# Substitutions in an antibody Fv against an archaeal RNA methyltransferase

A tyrosine, set in a helix among small and charged side chains, marks the site considered here. The target was an RNA methyltransferase from Candidatus Lokiarchaeota archaeon, or possibly one domain of it.

Target sequence: MKVSLENFDLIITCPRFRERDASAEATYFLAEIGDEEVKVEPIGIPGLLYSKTKLGAFNVIEKLKDYIEDNLVFFEYTLRYIPIEIVVNSTIDNIVEVVDKLKDKIDEEETFRITIEKRHTHIDRNELIDEAAKCVKREVDLDNPDKIILIEIVGDKTGISIIEEGDIISIPILKREEEDIEEEDILPY

Starting antibody Fv: VH: EVQLVESGGGLVQPGGSLKLSCAASGFSITDAWIHWVRQASGKGLEWVGRIKSKSDNYATAYAASMRGRLTISRDDSKNTAFLQMNSLKSDDTAMYYCVIDGSFELDQWGQGTLVTVSS VL: DIVMTQSPLSLSVTPGEPASISCRSSQSLLYLPFITRLEWYLQKPGQSPQPLIYLVRFRASGVPDRFSGSGSGTDFTLKIIRVEAEDAGTYYCMQSLQDPYTFGQGTRLEIK

Folding the sequences together gives this model.
């Protein structure tokens, strides 16, 4: 049976048409770091998977980073691992209410940025940014924020997190960084 | 309530044709692959074939013993899949299950519909 | 076609005792370094099959933790730690590595 979208704390991205391979890969790796009962399932939008973890979103990210140190080469189909704190129905009012609830995770002297990923929605991006920014009352820094208000809109459901830059795992970025450290390596293709 | 219900089974003569239906309710089949699995009385399970989702261009596959005699199709707008069987033989007599493949395993099975091929 | 061979084909177990069912494939079911396409299904008397284990070792939804799967390559095992009366039925392994998907012959588990 399909896991309910209402209850996720992790979004995982993959190449289009590789969702089943990426689901199996992610499920295996989450089991390796301690969640033997999780399923990572396609959302029904190309390139997107989701799960509800026992470990909690940020703990998953921390443990997965440790696992990746020795196992990066085995990540073939999953691209990004994105932690989600709260899921609501996709309306500006609901999203802003969550941002207001989470804003205390941004210290008064910290700067922030709002990052929105929209999928299958009519929500106006500029209106959402304006309304969400009104309630935060911190300084904006679009280039080097201390915190990011992440808004992941997936049709009728939206995931929201307060994160730092390194809280999203990007396998392609990590593989490029590993290549830079090895110097002089040139991929055949 | 999640249900998967086959219909269209019955008694048919050898050489005849039969079209089975598989109707889903309580969930959408749009992103799922749909399999047909059969079981002769007192025997094991035999995979018959599969149709993939729209994102996989509805690609089909069939067991070798059934190739050329079967067509699996789906109508996502009616939340229904179909198994057209032609040139039926007596050893096609079995319970036919419609099965949803939700990415990891064959997770939702219908109750089955009985096909009897007898003269 | 990949041939799946189960043993034993029939098993009678006292409630509370362990059970173990073997499945062997005619070729490796390894798809990726850590992904092996081997599944287990249970058909209780008079019922449709239901999923039990996927990817060798992960329990399907609602499956009690007394069920476990293990194995690699071509050799796989389903274990039941303490058999209960409700576990009676026929167990099938299946490969989903390549078309056509193929099942083992089944193992009938009876409770004494």
């Amino acid at each position: 049976m399909k896991v309910s979208l209402e209850n996720f704390d992790l979004i995982i991205t993959c190449p289009r048409f590789r969702e089943r391979d990426a689901s199996a890969e992610a499920t295996y790796f989450l089991a390796e770091i301690g969640d033997e009962e999780v399923k990572v399932e396609p959302i029904g939008i190309p390139g997107l998977l989701y799960s509800k973890t026992k470990l909690g979103a940020f703990n998953v990210i921390e443990k997965l980073k440790d696992y990746i140190e020795d196992n990066l080469v085995f990540f073939e189909y999953t691209l990004r691992y994105i932690p989600i704190e709260i899921v609501v129905n996709s309306t500006i009012d609901n999203i802003v209410e969550v941002v207001d609830k989470l804003k205390d995770k941004i210290d008064e002297e910290e700067t922030f940025r709002i990052t929105i990923e929209k999928r299958h929605t009519h929500i106006d991006r500029n209106e959402l940014i304006d309304e969400a920014a009104k309630c935060v009352k911190r300084e904006v820094d679009l280039d080097n924020p201390d915190k990011i208000i992440l808004i992941e809109i997936v049709g009728d459901k939206t995931g929201i997190s307060i994160i730092e830059e390194g809280d999203i795992i990007s396998i392609p970025i990590l593989k490029r960084e590993e290549e830079d450290i090895e110097e002089e390596d040139i991929l055949p293709y | 309530e999640v249900q998967l219900v086959e219909s269209g089974g019955g008694l048919v003569q050898p050489g005849g044709s039969l079209k089975l239906s598989c109707a889903a309710s309580g969930f959408s089949i749009t992103d799922a692959w749909i399999h047909w699995v059969r079981q002769a009385s007192g025997k094991g399970l035999e995979w018959v074939g599969r149709i993939k989702s729209k994102s996989d261009n509805y690609a089909t596959a069939y067991a070798a013993s059934m190739r050329g005699r079967l067509t699996i199709s789906r109508d996502d707008s009616k939340n229904t899949a179909f198994l057209q069987m032609n040139s039926l033989k007596s050893d096609d007599t079995a319970m036919y299950y419609c099965v949803i493949d939700g990415s990891f395993e064959l997770d939702q099975w219908g109750q089955g519909t009985l096909v009897t091929v007898s003269s | 076609d990949i041939v799946m061979t189960q043993s034993p084909l029939s098993l009678s177990v006292t409630p509370g005792e362990p059970a173990s069912i073997s499945c062997r494939s005619s070729q490796s079911l390894l798809y990726l370094p850590f992904i092996t396409r081997l599944e287990w299904y249970l058909q209780k008397p008079g019922q449709s099959p239901q999923p039990l284990i996927y990817l060798v070792r992960f329990r399907a939804s609602g499956v009690p933790d007394r069920f476990s799967g293990s194995g690699s390559g071509t050799d796989f095992t389903l274990k039941i730690i303490r058999v209960e009366a409700e576990d009676a039925g026929t167990y099938y392994c299946m490969q989903s590595l390549q078309d056509p998907y193929t099942f083992g012959q089944g193992t009938r588990l009876e409770i004494k």

All structures and outcomes below were predicted by a structural model and remain untested by experiment. Binder residues carry H: or L: for the heavy or light chain, target residues have no prefix, and numbering is sequential along each chain. Each variant was compared with the parent sequence, the best design up to that point.

1. The first variant combined A to L at position H:32, in CDR-H1, with F to L at position L:58, in CDR-L2. The starting Fv had no reliable placement on the target, so neither old residue had assignable contacts. The variant ranked worse. Its placement was also uncertain, leaving the result unexplained.

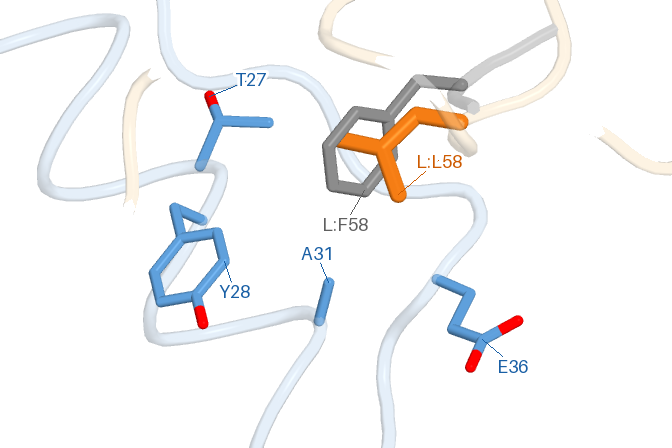
F to L at position L:58, with the old side chain gray, the new one orange, and target T27, Y28, A31 and E36 blue. Each close-up shows one of several predicted models, with close polar atoms joined by dashes; the discussion ignores those that don't recur across predictions.

2. Next came W to Y at position H:33, in CDR-H1, and S to G at position H:103, in CDR-H3, again without known contacts. The calculation disfavored the pair. No dependable pose emerged to suggest why.

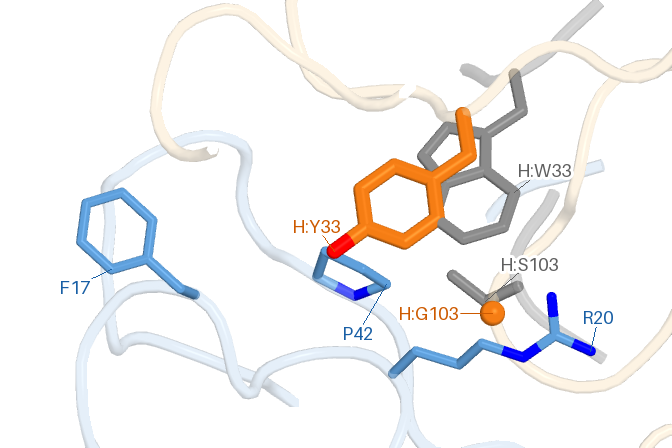
W to Y at position H:33 and S to G at position H:103, near target F17, R20 and P42.

3. Two CDR-L1 neighbors with undefined contacts changed together: T to I at position L:36 and R to Y at position L:37. This variant ranked far better and became the parent sequence. The Fv now had a defined pose, in which L:Y37 hydrogen-bonded to D21 and L:I36 made no lasting target contact. Tyrosine may reach D21 without bringing a positive charge near R20, although neither substitution was tested alone.

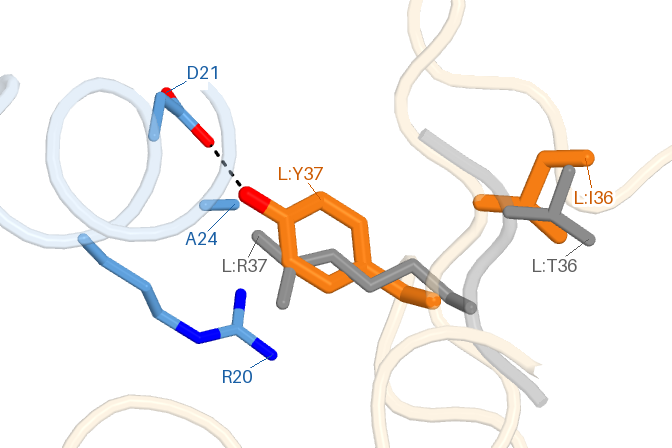
T to I at position L:36 and R to Y at position L:37, near target R20, D21 and A24.

4. The substitution D to N at position H:31 altered a CDR-H1 residue that only grazed I43 and G44. The modelled interaction got stronger, and the change was kept. H:N31 packed against G44, perhaps because a neutral amide sheds water more easily than a carboxylate when approaching an uncharged loop.

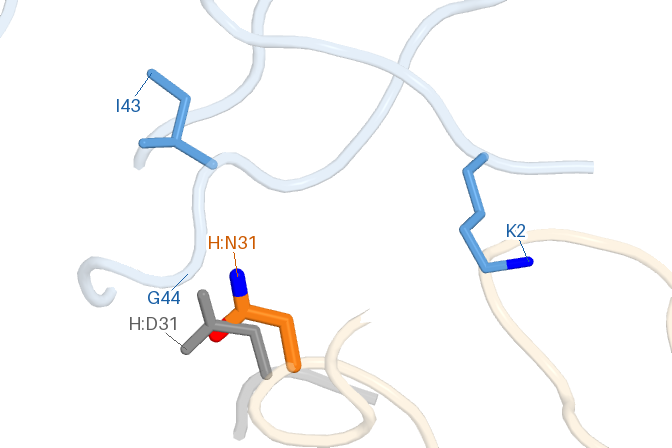
D to N at position H:31, beside target K2, I43 and G44.

5. This variant joined Y to F at position L:54 with L to F at position L:55. Framework residue L:Y54 had packed against and hydrogen-bonded to K39, while L:L55 lay against A24 and Y28, with a backbone hydrogen bond to the latter. The pair came out far behind in the prediction. L:F54 had no steady partner and L:F55 kept only A24, while contacts elsewhere shifted. The missing hydroxyl and a bulkier side chain against the helix could both have contributed.

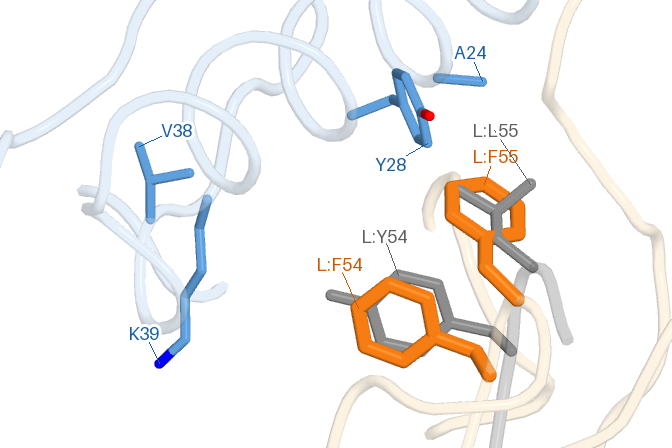
Y to F at position L:54 and L to F at position L:55, near target A24, Y28 and K39.

6. In CDR-L1, I to R at position L:35 accompanied Y to S at position L:37. The isoleucine had touched D21, A24, E25, Y28 and Y77, and the tyrosine had hydrogen-bonded to D21. The variant ranked far worse. It could no longer be placed reliably, plausibly because arginine fitted the isoleucine's niche poorly and serine was too short to reach D21.

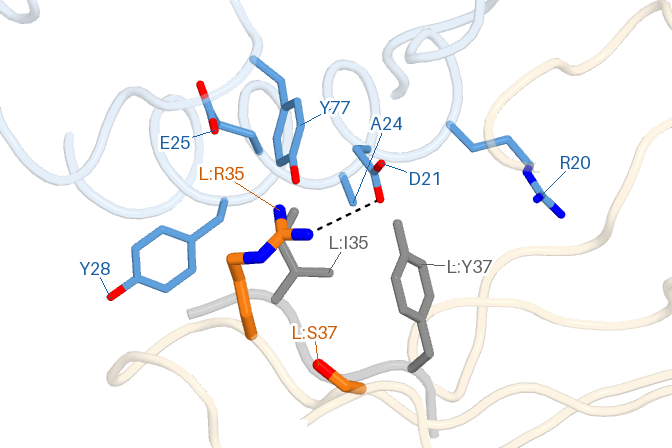
I to R at position L:35 and Y to S at position L:37, near target D21, A24, Y28 and Y77.

7. D to Y at position H:56, in CDR-H2, was paired with S to M at position L:61. The aspartate had sat near the similarly charged E19, and the serine against M1. The ranking was essentially unchanged, so the parent sequence stayed. H:Y56 packed against F17 and hydrogen-bonded to E19, L:M61 still touched M1, and L:L55 gained T27. These contacts did not explain the lack of improvement.

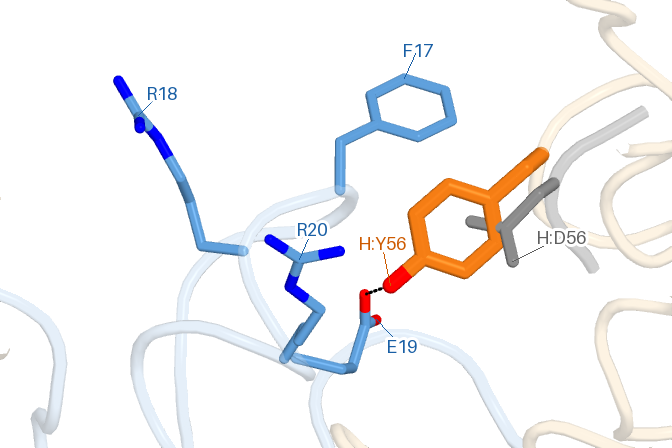
D to Y at position H:56, beside target F17 and E19.

8. A lone substitution, F to Y at position L:58, added a hydroxyl to a ring resting on T27, Y28 and A31. The calculation strongly disfavored it. No trustworthy pose remained, suggesting that this patch had no room or hydrogen-bond partner for the hydroxyl.

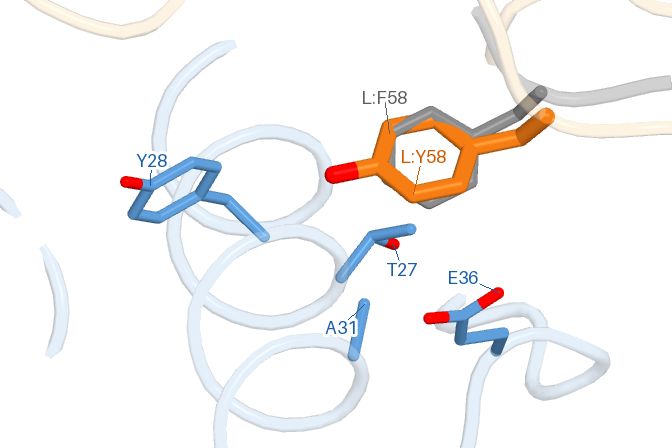
F to Y at position L:58, beside target T27, Y28 and A31.

9. D to I at position H:101, in CDR-H3, came with P to L at position L:33. The aspartate had formed a salt bridge and a backbone hydrogen bond with R20, and the proline had touched F74 and E76. The modelled interaction got weaker. H:I101 lost R20, L:L33 kept only F74, and H:E105 lost its salt bridge to K39. New heavy-chain contacts with F17 and E41 apparently did not compensate.

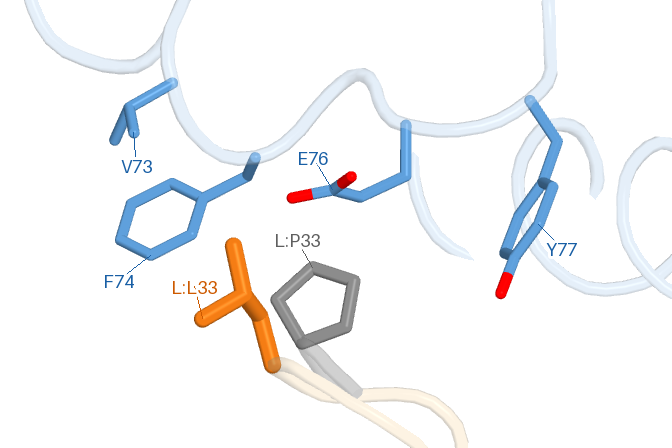
P to L at position L:33, beside target F74, E76 and Y77.

10. Two charges were introduced, through F to D at position H:27 and F to R at position L:58. H:F27 had no persistent target contact, whereas L:F58 covered T27, Y28 and A31. This variant fell far behind in the prediction, and its pose became uncertain. Arginine probably suited that uncharged patch poorly, though losing H:F27 might also have disturbed CDR-H1.

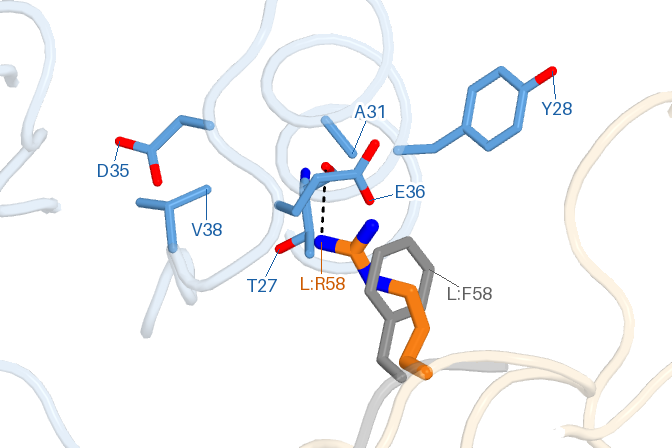
F to R at position L:58, near target T27, Y28, A31 and E36.

11. S to N at position H:103 was combined with F to Q at position L:58. The serine had made a backbone hydrogen bond to R20, and the phenylalanine had lain across T27, Y28 and A31. The result ranked far worse. H:N103 hydrogen-bonded to the V40 backbone and touched P42, but L:Q58 retained only T27. A salt bridge formed between L:R59 and E37, while that between H:E105 and K39 disappeared. Lost nonpolar packing at L:58 was a plausible cause, consistent with the earlier variants there.

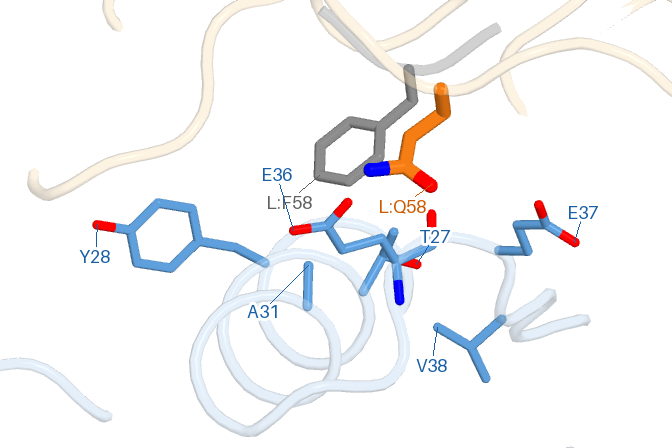
F to Q at position L:58, near target T27, Y28, A31 and E37.

12. D to Y at position H:56 returned, now with F to V at position H:104. The aspartate had been close to E19, and the CDR-H3 phenylalanine had contacted S23 and A24. The pair came out ahead in the prediction, and both were carried forward. H:Y56 again engaged F17 and E19, H:V104 kept A24, L:Y37 gained A24, and L:L55 gained T27. Since H:Y56 brought no net gain in variant 7, the smaller valine may have helped the helix settle closer, but it was never tested alone.

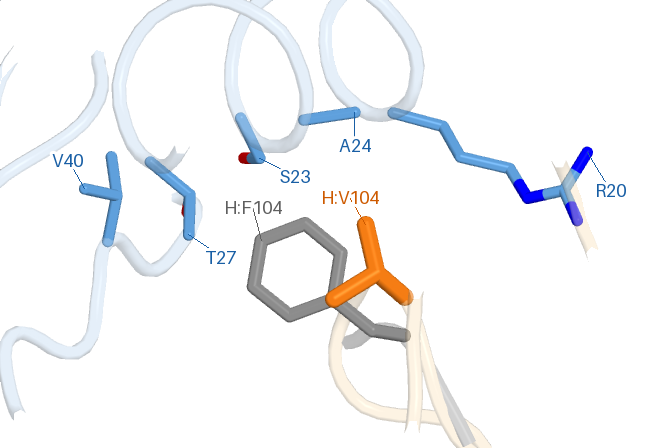
F to V at position H:104, beside target S23, A24 and T27.

13. Y to M at position L:54 was tried with L to R at position L:55. The tyrosine had hydrogen-bonded to K39, and the leucine had packed against A24, T27 and Y28. The modelled interaction got much weaker, with no reliable pose to inspect. As in variant 5, losing both the hydroxyl and the leucine's fit was the likely cause.

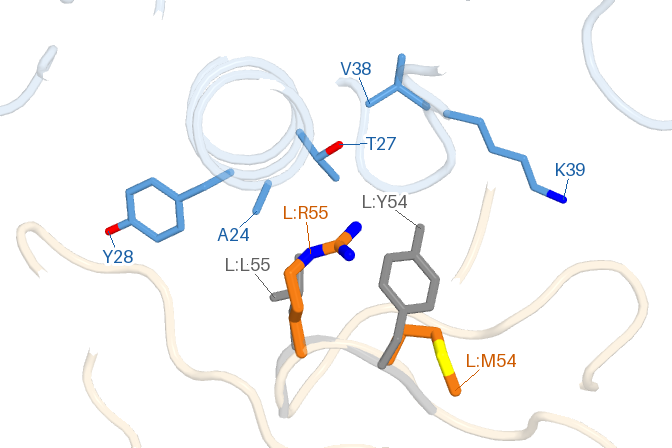
Y to M at position L:54 and L to R at position L:55, near target A24, T27, Y28 and K39.

14. Y to D at position L:31 went with S to N at position L:96, in CDR-L3. The tyrosine had hydrogen-bonded to R18 and D21 and leaned on D21 and Y77, while the serine hydrogen-bonded to R20. The variant was disfavored by the calculation. L:D31 hydrogen-bonded to Y77 but put a negative charge near D21, L:N96 only brushed R20, and L:Y37 lost its packing on R20. Repulsion and a looser hold on R20 may both have mattered.

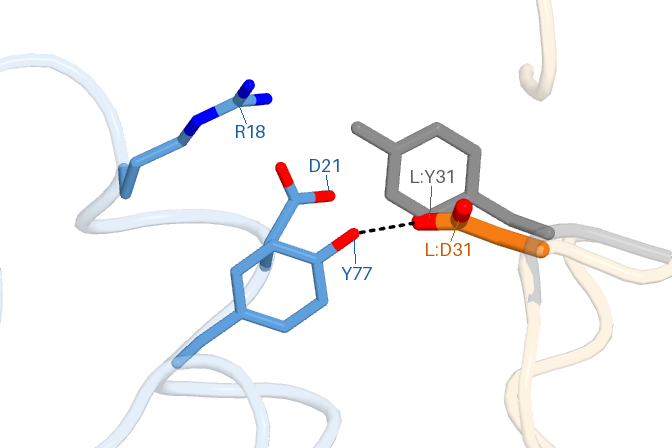
Y to D at position L:31, beside target R18, D21 and Y77.

15. N to D at position H:31 was paired with Y to I at position H:56. The asparagine had touched G44, and the tyrosine F17 and E19. This combination ranked worse. Packing on G44 and F17 survived, but isoleucine could not hydrogen-bond to E19, and reversing variant 4 probably carried its own cost.

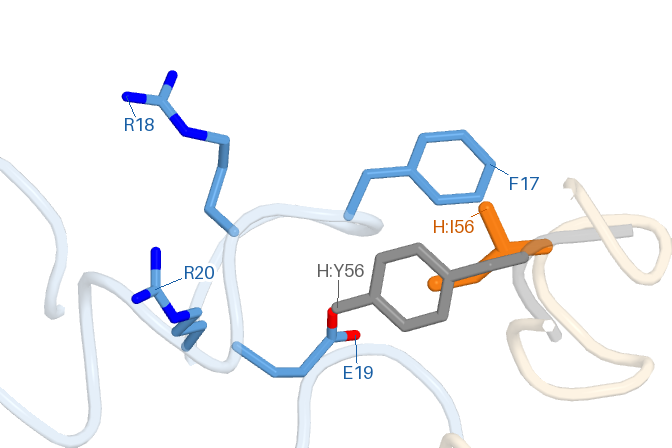
Y to I at position H:56, beside target F17 and E19.

16. I to F at position L:35 enlarged a side chain nestled among A24, E25, Y28 and Y77. The prediction put it far behind the parent sequence. L:F35 lost Y28, H:W33 lost its packing on R20, and L:Y54 lost its hydrogen bond to K39. Such scattered losses suggested that the ring had shifted the whole Fv.

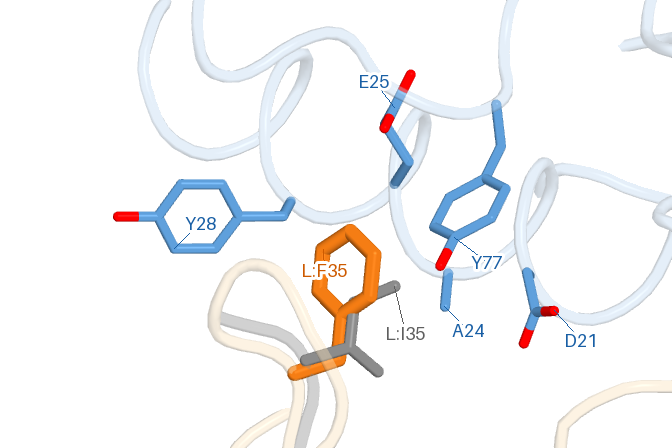
I to F at position L:35, among target A24, E25, Y28 and Y77.

The best design was variant 12, which ranked far better than the start and had a confidently predicted interface. It carried the new residues H:N31, H:Y56, H:V104, L:I36 and L:Y37.

Final sequence: VH: EVQLVESGGGLVQPGGSLKLSCAASGFSITNAWIHWVRQASGKGLEWVGRIKSKSYNYATAYAASMRGRLTISRDDSKNTAFLQMNSLKSDDTAMYYCVIDGSVELDQWGQGTLVTVSS VL: DIVMTQSPLSLSVTPGEPASISCRSSQSLLYLPFIIYLEWYLQKPGQSPQPLIYLVRFRASGVPDRFSGSGSGTDFTLKIIRVEAEDAGTYYCMQSLQDPYTFGQGTRLEIK

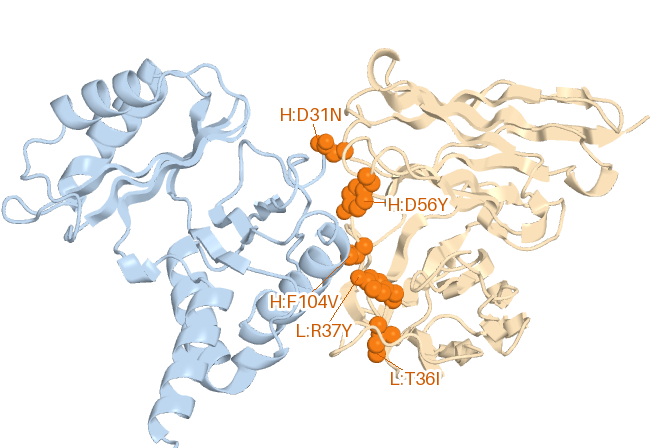
The final complex, with the target pale blue, the binder pale orange, and side chains that differ from the start as orange spheres.

Against this target, the predictions favored closely fitting nonpolar side chains on the helix face from A24 to A31, around Y28: isoleucine at L:35, leucine at L:55 and phenylalanine at L:58. For the charged residues bordering that face, they favored neutral hydrogen-bonding partners: tyrosines at L:31 and L:37 for D21, at L:54 for K39 and at H:56 for E19, with serine at L:96 for R20. Asparagine was preferred at H:31, as was a compact valine at H:104 alongside H:Y56.

The calculation disfavored variants that put extra bulk or polarity on the helix face, placed an aspartate near D21 or G44, or gave up contacts with R20. Only the preferences at H:31, L:35 and L:58 rested on single substitutions, and the rest were inferred from pairs.